Fitting a nanobody to a B30.2/SPRY domain

A tyrosine in a surface loop, offering an aromatic ring close to a methionine and a pair of acidic side chains, is the landmark of this site on a B30.2/SPRY domain-containing protein from birds (Neognathae). The structures and binding effects described here all come from computational prediction, and none has been measured.

The target sequence is: LSTEQYFSNVMLDPETAHPRLILSEDRKSVRWTDAEQDLPPTTPQRFDASSCVLGYQGFTLGSHYWEVEVARGRTWALGVARRSVPRKGWIPFQPEKGIWAMGRCRSRYRAFTSPVTTLPAPGETGRVRVALDYGEGQVAFYLAEREPPVFTFQKASFGGESVFPFFWVGREGTELCLRGGPPQPLCPPPIPTAAPSSSCPSPDTPRSPLLGPAAADAPLSPAPAQGAEGH

The starting nanobody is: QVQLAESGGGLVQPGGSLRLSCSASGGSERIYWMGWYRQAPGKQRELVASIFTFLKPVTNYADSVKGRFTISRDNVEKRVYLEMNNLKPEDTAVYYCNANVRGDQYWGQGTQVTVSS

Backbone model:
Amino acid sequence: LSTEQYFSNVMLDPETAHPRLILSEDRKSVRWTDAEQDLPPTTPQRFDASSCVLGYQGFTLGSHYWEVEVARGRTWALGVARRSVPRKGWIPFQPEKGIWAMGRCRSRYRAFTSPVTTLPAPGETGRVRVALDYGEGQVAFYLAEREPPVFTFQKASFGGESVFPFFWVGREGTELCLRGGPPQPLCPPPIPTAAPSSSCPSPDTPRSPLLGPAAADAPLSPAPAQGAEGH
Amino acid sequence: QVQLAESGGGLVQPGGSLRLSCSASGGSERIYWMGWYRQAPGKQRELVASIFTFLKPVTNYADSVKGRFTISRDNVEKRVYLEMNNLKPEDTAVYYCNANVRGDQYWGQGTQVTVSS
């Protein structure tokens, strides 16, 4: 490992989490719940429509990486967001809105460029590494052991703001787990999915805070798939 | 806003021990994430240990200090400690306390630790 890259022990920030997100006690996993429960209070930092959550630590310099295991589910997005990312209403996943992310909806993998870039399906998706180089303005995504990255945002402008790990989970029971060092808990074992597939994230698709609307299942993007560099 | 003050650095022989302390003052927000970084001359600043405390603490350590250093926290006093045992010359550096309050980084002025005969 290069001395210029730092493994970041990311923990989720419950004060940013959409009210229906369930975070583990150690703040390392997140999933959606439809279950009736007491919802946390609304705060200025909490996402109230998009089912998003941020990591607690923000970065303003250096090169950092973390790994996310998809414990179950086929609808998720992950990456980084600027501090100023909108918290209220449905959030378009676009660099112009302060989000640099990739994700999956059922069989489709996308980098959330403007317009969206379709990525080649990588086979089994168990683990994704997100790598941030703040100074160079790069956000890269790897399947954990594979090189090269499946996609890299180049020349991202963070505007001098802190940049946070960013997570979105689909409402059908997708669960994401951050991998940590010892003695961090590992992701829980997969649990059976009871619900059908949910909507995919889209820059133009609004979402309900309870259940998504019937999402348009758009055809494949007309743009060619991009490799490690999006354009 | 948040102000951090370190103490406990000094000169120690190899194999010795030191305990660093950092107190936080000011600010109105709860501080969940605190850590210790170090910077040796000519090197980049590196994380040594961190502690995230919500319901129970979760700690992390650099590989080079695992088993020798222990981070702990007293939330009532807004203090974080780094107990450093079995010190080696390679541990010589300025040690900085850090707090991350939702991406706002606060740093102490640093305390020198020197491990030499």

Residues are numbered sequentially along each chain, without an antibody numbering scheme. The landmark is target Tyr56, which the nanobody initially contacts with all three binding loops, CDR1, CDR2 and CDR3.

The first replacement is Asp104Val in CDR3, where the aspartate forms a salt bridge with target Arg83. Predicted binding is essentially unchanged. Valine only grazes Arg83, and the nanobody shifts, bringing its Leu55 against target Asp26 and its Asn60 away from target Asn9. The salt bridge therefore seems dispensable in this setting. The starting sequence remains the best design so far.

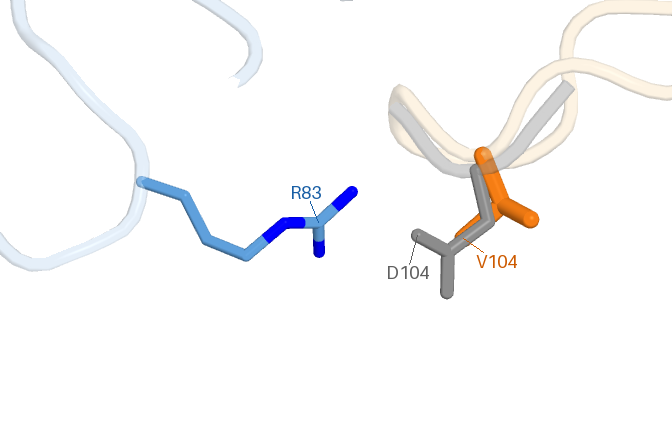
Asp104Val beside target Arg83, with the old side chain in gray, the new one in orange and target residues in blue. Here and below, any dashes link polar atoms that lie close in one sampled model; the text goes by what most predictions agree on, which may be fewer bonds.

In CDR2, Phe52 rests against target Met11 and Tyr56. Replacing it with lysine, Phe52Lys, gives a large predicted loss, and no reliable binding pose emerges. A flexible, charged chain is probably a poor substitute for a ring on this largely nonpolar patch.

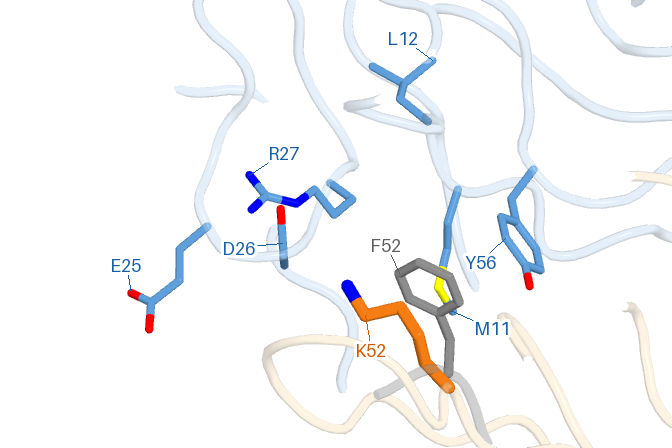
Phe52Lys, overlaid on the earlier pose, with target Met11, Arg27 and Tyr56.

The next design pairs Leu55Pro in CDR2 with Gln105Ser in CDR3. The leucine lies against target Glu25, and the glutamine hydrogen-bonds to the backbone of target Gly58. The pair is computed to be unfavorable, and the pose is uncertain. Proline may distort its loop, or serine may be too short to reach Gly58.

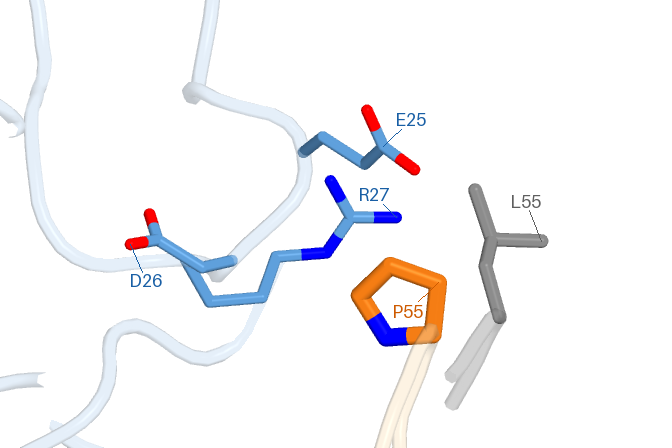
Leu55Pro near target Glu25, Asp26 and Arg27.

Arg30Pro, Val58Ile and Asn100His alter all three loops together. Arg30 brushes target Tyr56, Val58 contacts target Met11, and Asn100 lies against target Gln57 while hydrogen-bonding with Tyr56 and the Gly58 backbone. Predicted binding is much weaker, with no dependable pose. A bulkier ring at 100 could disrupt those hydrogen bonds, although either other replacement might be responsible.

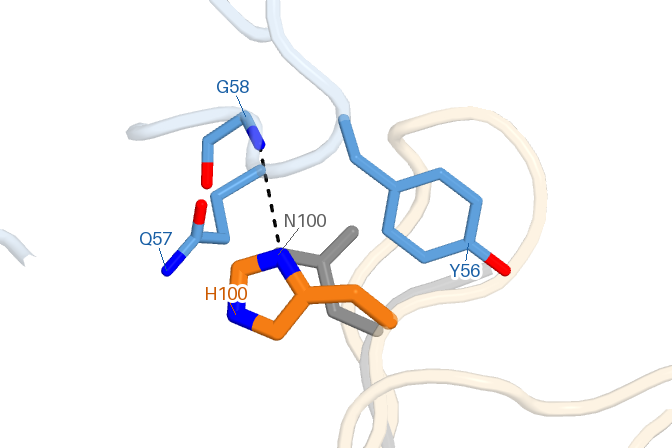
Asn100His beside target Tyr56, Gln57 and Gly58.

Leu55Lys and Gln105His return to the leucine beside target Glu25 and the glutamine bonded to target Gly58. The result is a large predicted gain. Lys55 keeps the contact with Glu25 and adds a salt bridge, while His105 preserves the bond to Gly58. The pose also shifts: nanobody Tyr32 meets target Met11, framework Tyr37 meets target Leu61, and Ser50 makes a backbone hydrogen bond with target Tyr6, while Asn60 loses its packing against target Asn9. Charge complementarity at 55 is an attractive explanation, but the two replacements cannot be credited separately. Both are carried forward in what is now the best design so far.

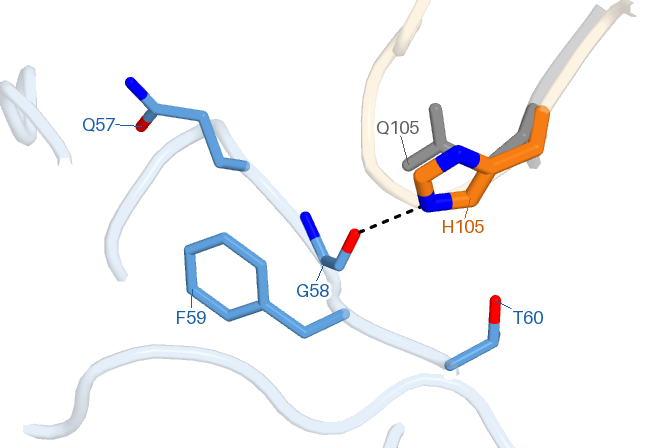
Gln105His beside target Gln57, Gly58, Phe59 and Thr60.

Arg102Lys and Gly103Thr change adjacent CDR3 residues. Arg102 lies against target Asp13, Glu15 and Tyr56, with a salt bridge to Asp13. Both residues make backbone hydrogen bonds with target Arg83, and Gly103 also does so with target Ser162. This design is computed to be strongly unfavorable and has no trustworthy pose. Lysine keeps the charge but lacks arginine's flat guanidinium group, and threonine may crowd a backbone that closely approaches the target.

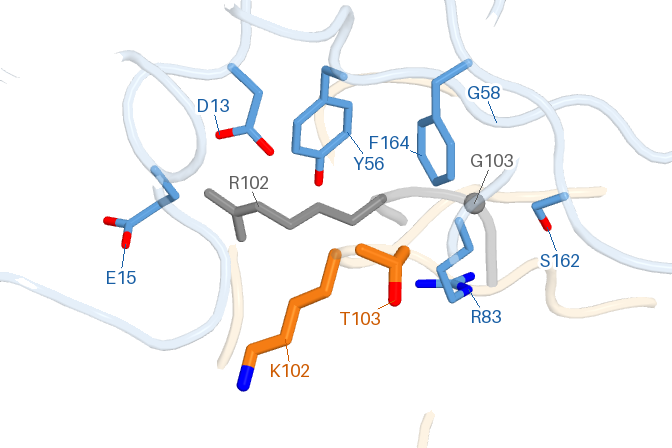
Arg102Lys and Gly103Thr, overlaid on the earlier pose, with target Asp13, Glu15, Tyr56, Arg83 and Ser162.

Phe52His, Phe54Leu and Asn100Asp come next. In the best design so far, both CDR2 phenylalanines touch target Met11, Phe54 also touches target Asp26 and Arg27, and Asn100 still engages target Gln57 and Gly58. Predicted binding is far weaker, and the nanobody cannot be placed with confidence. Aspartate lacks asparagine's side-chain hydrogen-bond donor, which may matter at Gly58, but the loss of two phenyl rings is another candidate.

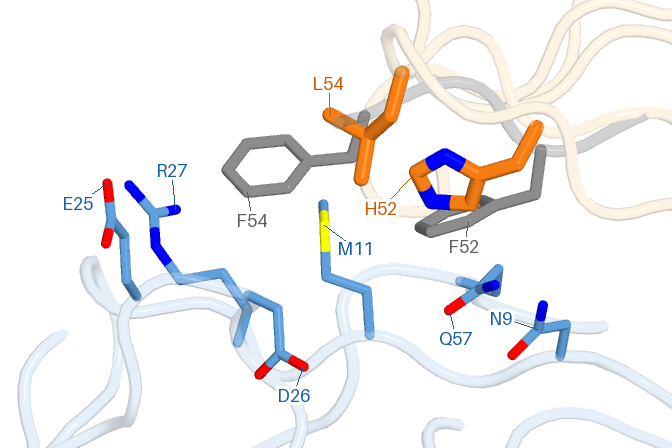
Phe52His and Phe54Leu, overlaid on the earlier pose, with target Asn9, Met11, Asp26 and Arg27.

Another design combines the same Phe52His and Phe54Leu with Trp33Val in CDR1, where the tryptophan rests on target Gln57. This time there is a predicted gain. Val33 contacts both Tyr56 and Gln57. His52 leaves Met11 to lie against target Asn9 and hydrogen-bond to its backbone, and Leu54 also gives up Met11 while retaining Asp26 and Arg27. The contrast with the preceding design suggests either that Asp100 was harmful or that the CDR2 pair needs a smaller residue at 33. All three replacements join the best design so far.

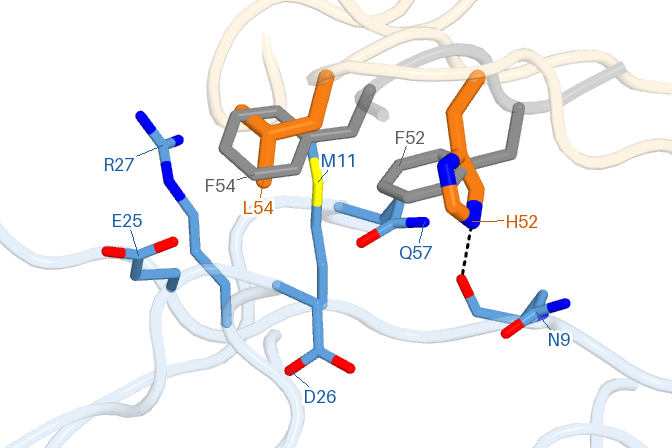
Phe52His and Phe54Leu with target Asn9, Met11, Asp26 and Arg27.

Ser50Thr adds a methyl group to a CDR2 residue that hydrogen-bonds with target Tyr6 through both backbone and side-chain interactions. Predicted binding is stronger. Threonine keeps the hydrogen bonding and also packs against the tyrosine, so the methyl group probably improves the fit without sacrificing the hydroxyl. Thr50 is retained in the best design so far.

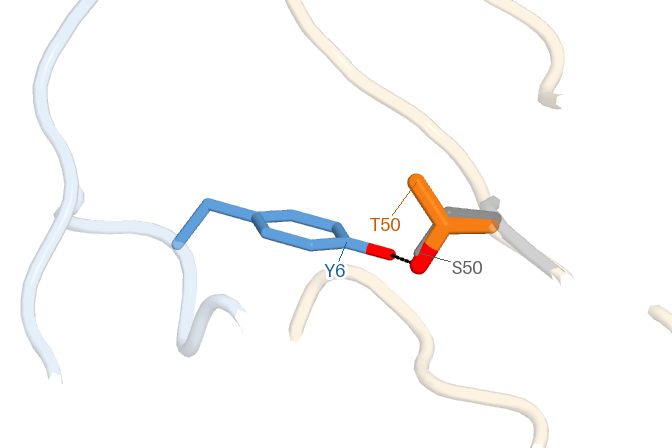
Ser50Thr beside target Tyr6.

Asp104Gly removes the side chain that pairs with target Arg83. A large predicted loss follows, with no well-defined pose. The missing salt bridge is an incomplete explanation, since valine was tolerated here in the starting sequence. A second glycine beside Gly103 may make CDR3 too flexible, or the shifted interface may depend more on the aspartate.

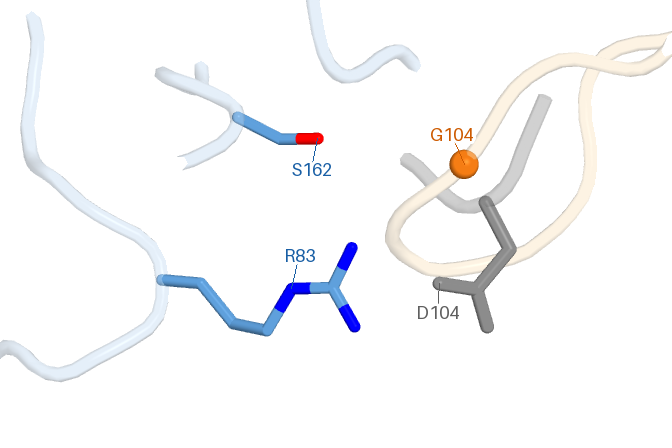
Asp104Gly near target Arg83 and Ser162.

Asn100Ser and Val101Leu shorten the asparagine that engages target Gln57 and Gly58 and enlarge a valine that only skims target Tyr56. The combination is computed to be highly unfavorable, and its placement is unreliable. Serine may fall short of the Gly58 backbone, or leucine may crowd the loop. Every design that changes Asn100 loses predicted binding, although none changes it alone.

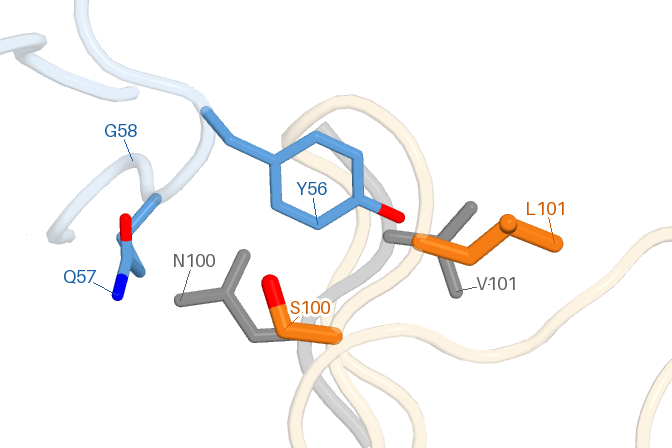
Asn100Ser and Val101Leu, overlaid on the earlier pose, with target Tyr56, Gln57 and Gly58.

Thr50Ser and His52Phe restore two starting residues, and Asp104Glu accompanies them. The outgoing residues contact target Tyr6, Asn9 and Arg83, respectively. Predicted binding is much weaker. Glu104 keeps the salt bridge and Phe52 returns to target Met11 and Tyr56, but Ser50 makes no stable contact. Framework Leu47 and Asn60 also lose hold of Tyr6, while nanobody Glu46 gains a hydrogen bond to it. Loosening around Tyr6 is a likely cause, consistent with the earlier benefit of Thr50, though all three replacements may contribute.

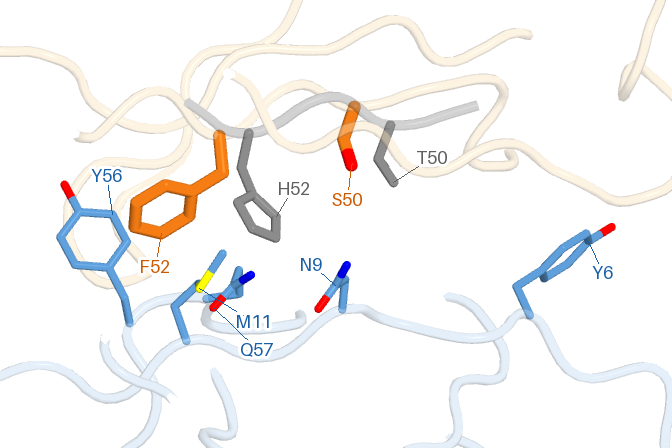
Thr50Ser and His52Phe with target Tyr6, Asn9, Met11 and Tyr56.

Gly103Ser and His105Lys replace the glycine bonded to target Arg83 and Ser162 and the histidine bonded to target Gly58. The predicted loss is large, and no convincing pose is found. Even a small side chain at 103 may obstruct the backbone, as threonine may have done, but lysine could also be a poor partner for Gly58.

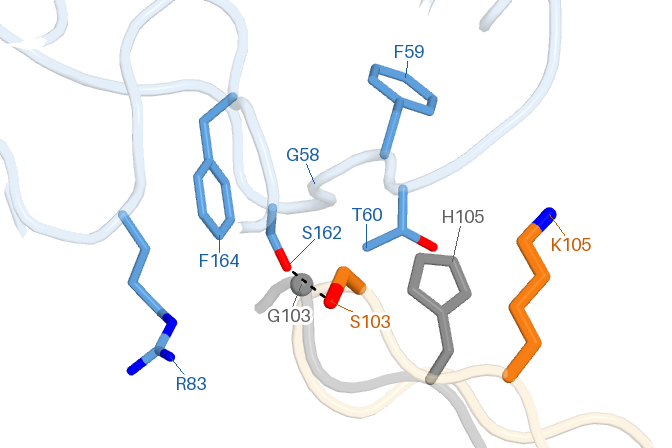
Gly103Ser and His105Lys with target Gly58, Arg83 and Ser162.

Val33Ala trims the CDR1 side chain that sits against target Tyr56 and Gln57. This single replacement is computed to be very unfavorable and leaves the pose in doubt. Both tryptophan and valine support a modelled interface, so alanine probably offers too little surface to fill the space.

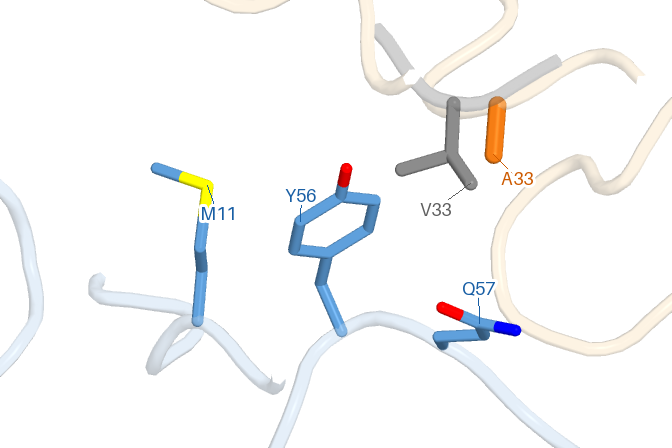
Val33Ala near target Met11, Tyr56 and Gln57.

The best design overall carries Trp33Val, Ser50Thr, Phe52His, Phe54Leu, Leu55Lys and Gln105His. Its interface is modelled with confidence, and its predicted binding is much stronger than that of the starting nanobody.

The final sequence is: QVQLAESGGGLVQPGGSLRLSCSASGGSERIYVMGWYRQAPGKQRELVATIHTLKKPVTNYADSVKGRFTISRDNVEKRVYLEMNNLKPEDTAVYYCNANVRGDHYWGQGTQVTVSS

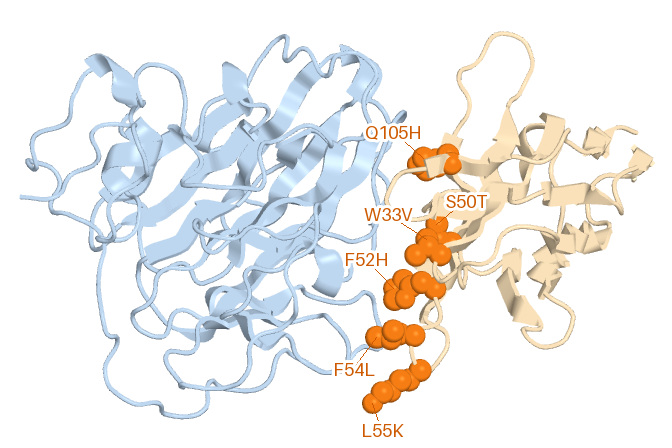
The final complex, with the target in pale blue, the nanobody in pale orange and the side chains that differ from the start as orange spheres.

For this target, the predictions favor nonpolar packing around Tyr56 surrounded by well-placed polar contacts. Nanobody position 33 needs more bulk than alanine against target Tyr56 and Gln57, and valine suffices. Threonine at 50 offers target Tyr6 both a hydroxyl and a methyl group, supported by framework Leu47 and Asn60. Histidine at 52 reaches the target's Asn9 backbone, leucine at 54 covers its Asp26 and Arg27, and lysine at 55 complements its Glu25, although these three were favorable only as parts of combinations.

In CDR3, the predictions favor keeping Asn100 and His105 as hydrogen-bond partners for target Gly58, Arg102 against target Asp13 and Glu15, and Gly103 and Asp104 beside target Arg83. They argue most directly against alanine at 33, lysine at 52 and glycine at 104. On the less certain evidence of combined replacements, they also discourage proline at 30 or 55 and changes to positions 100 through 103.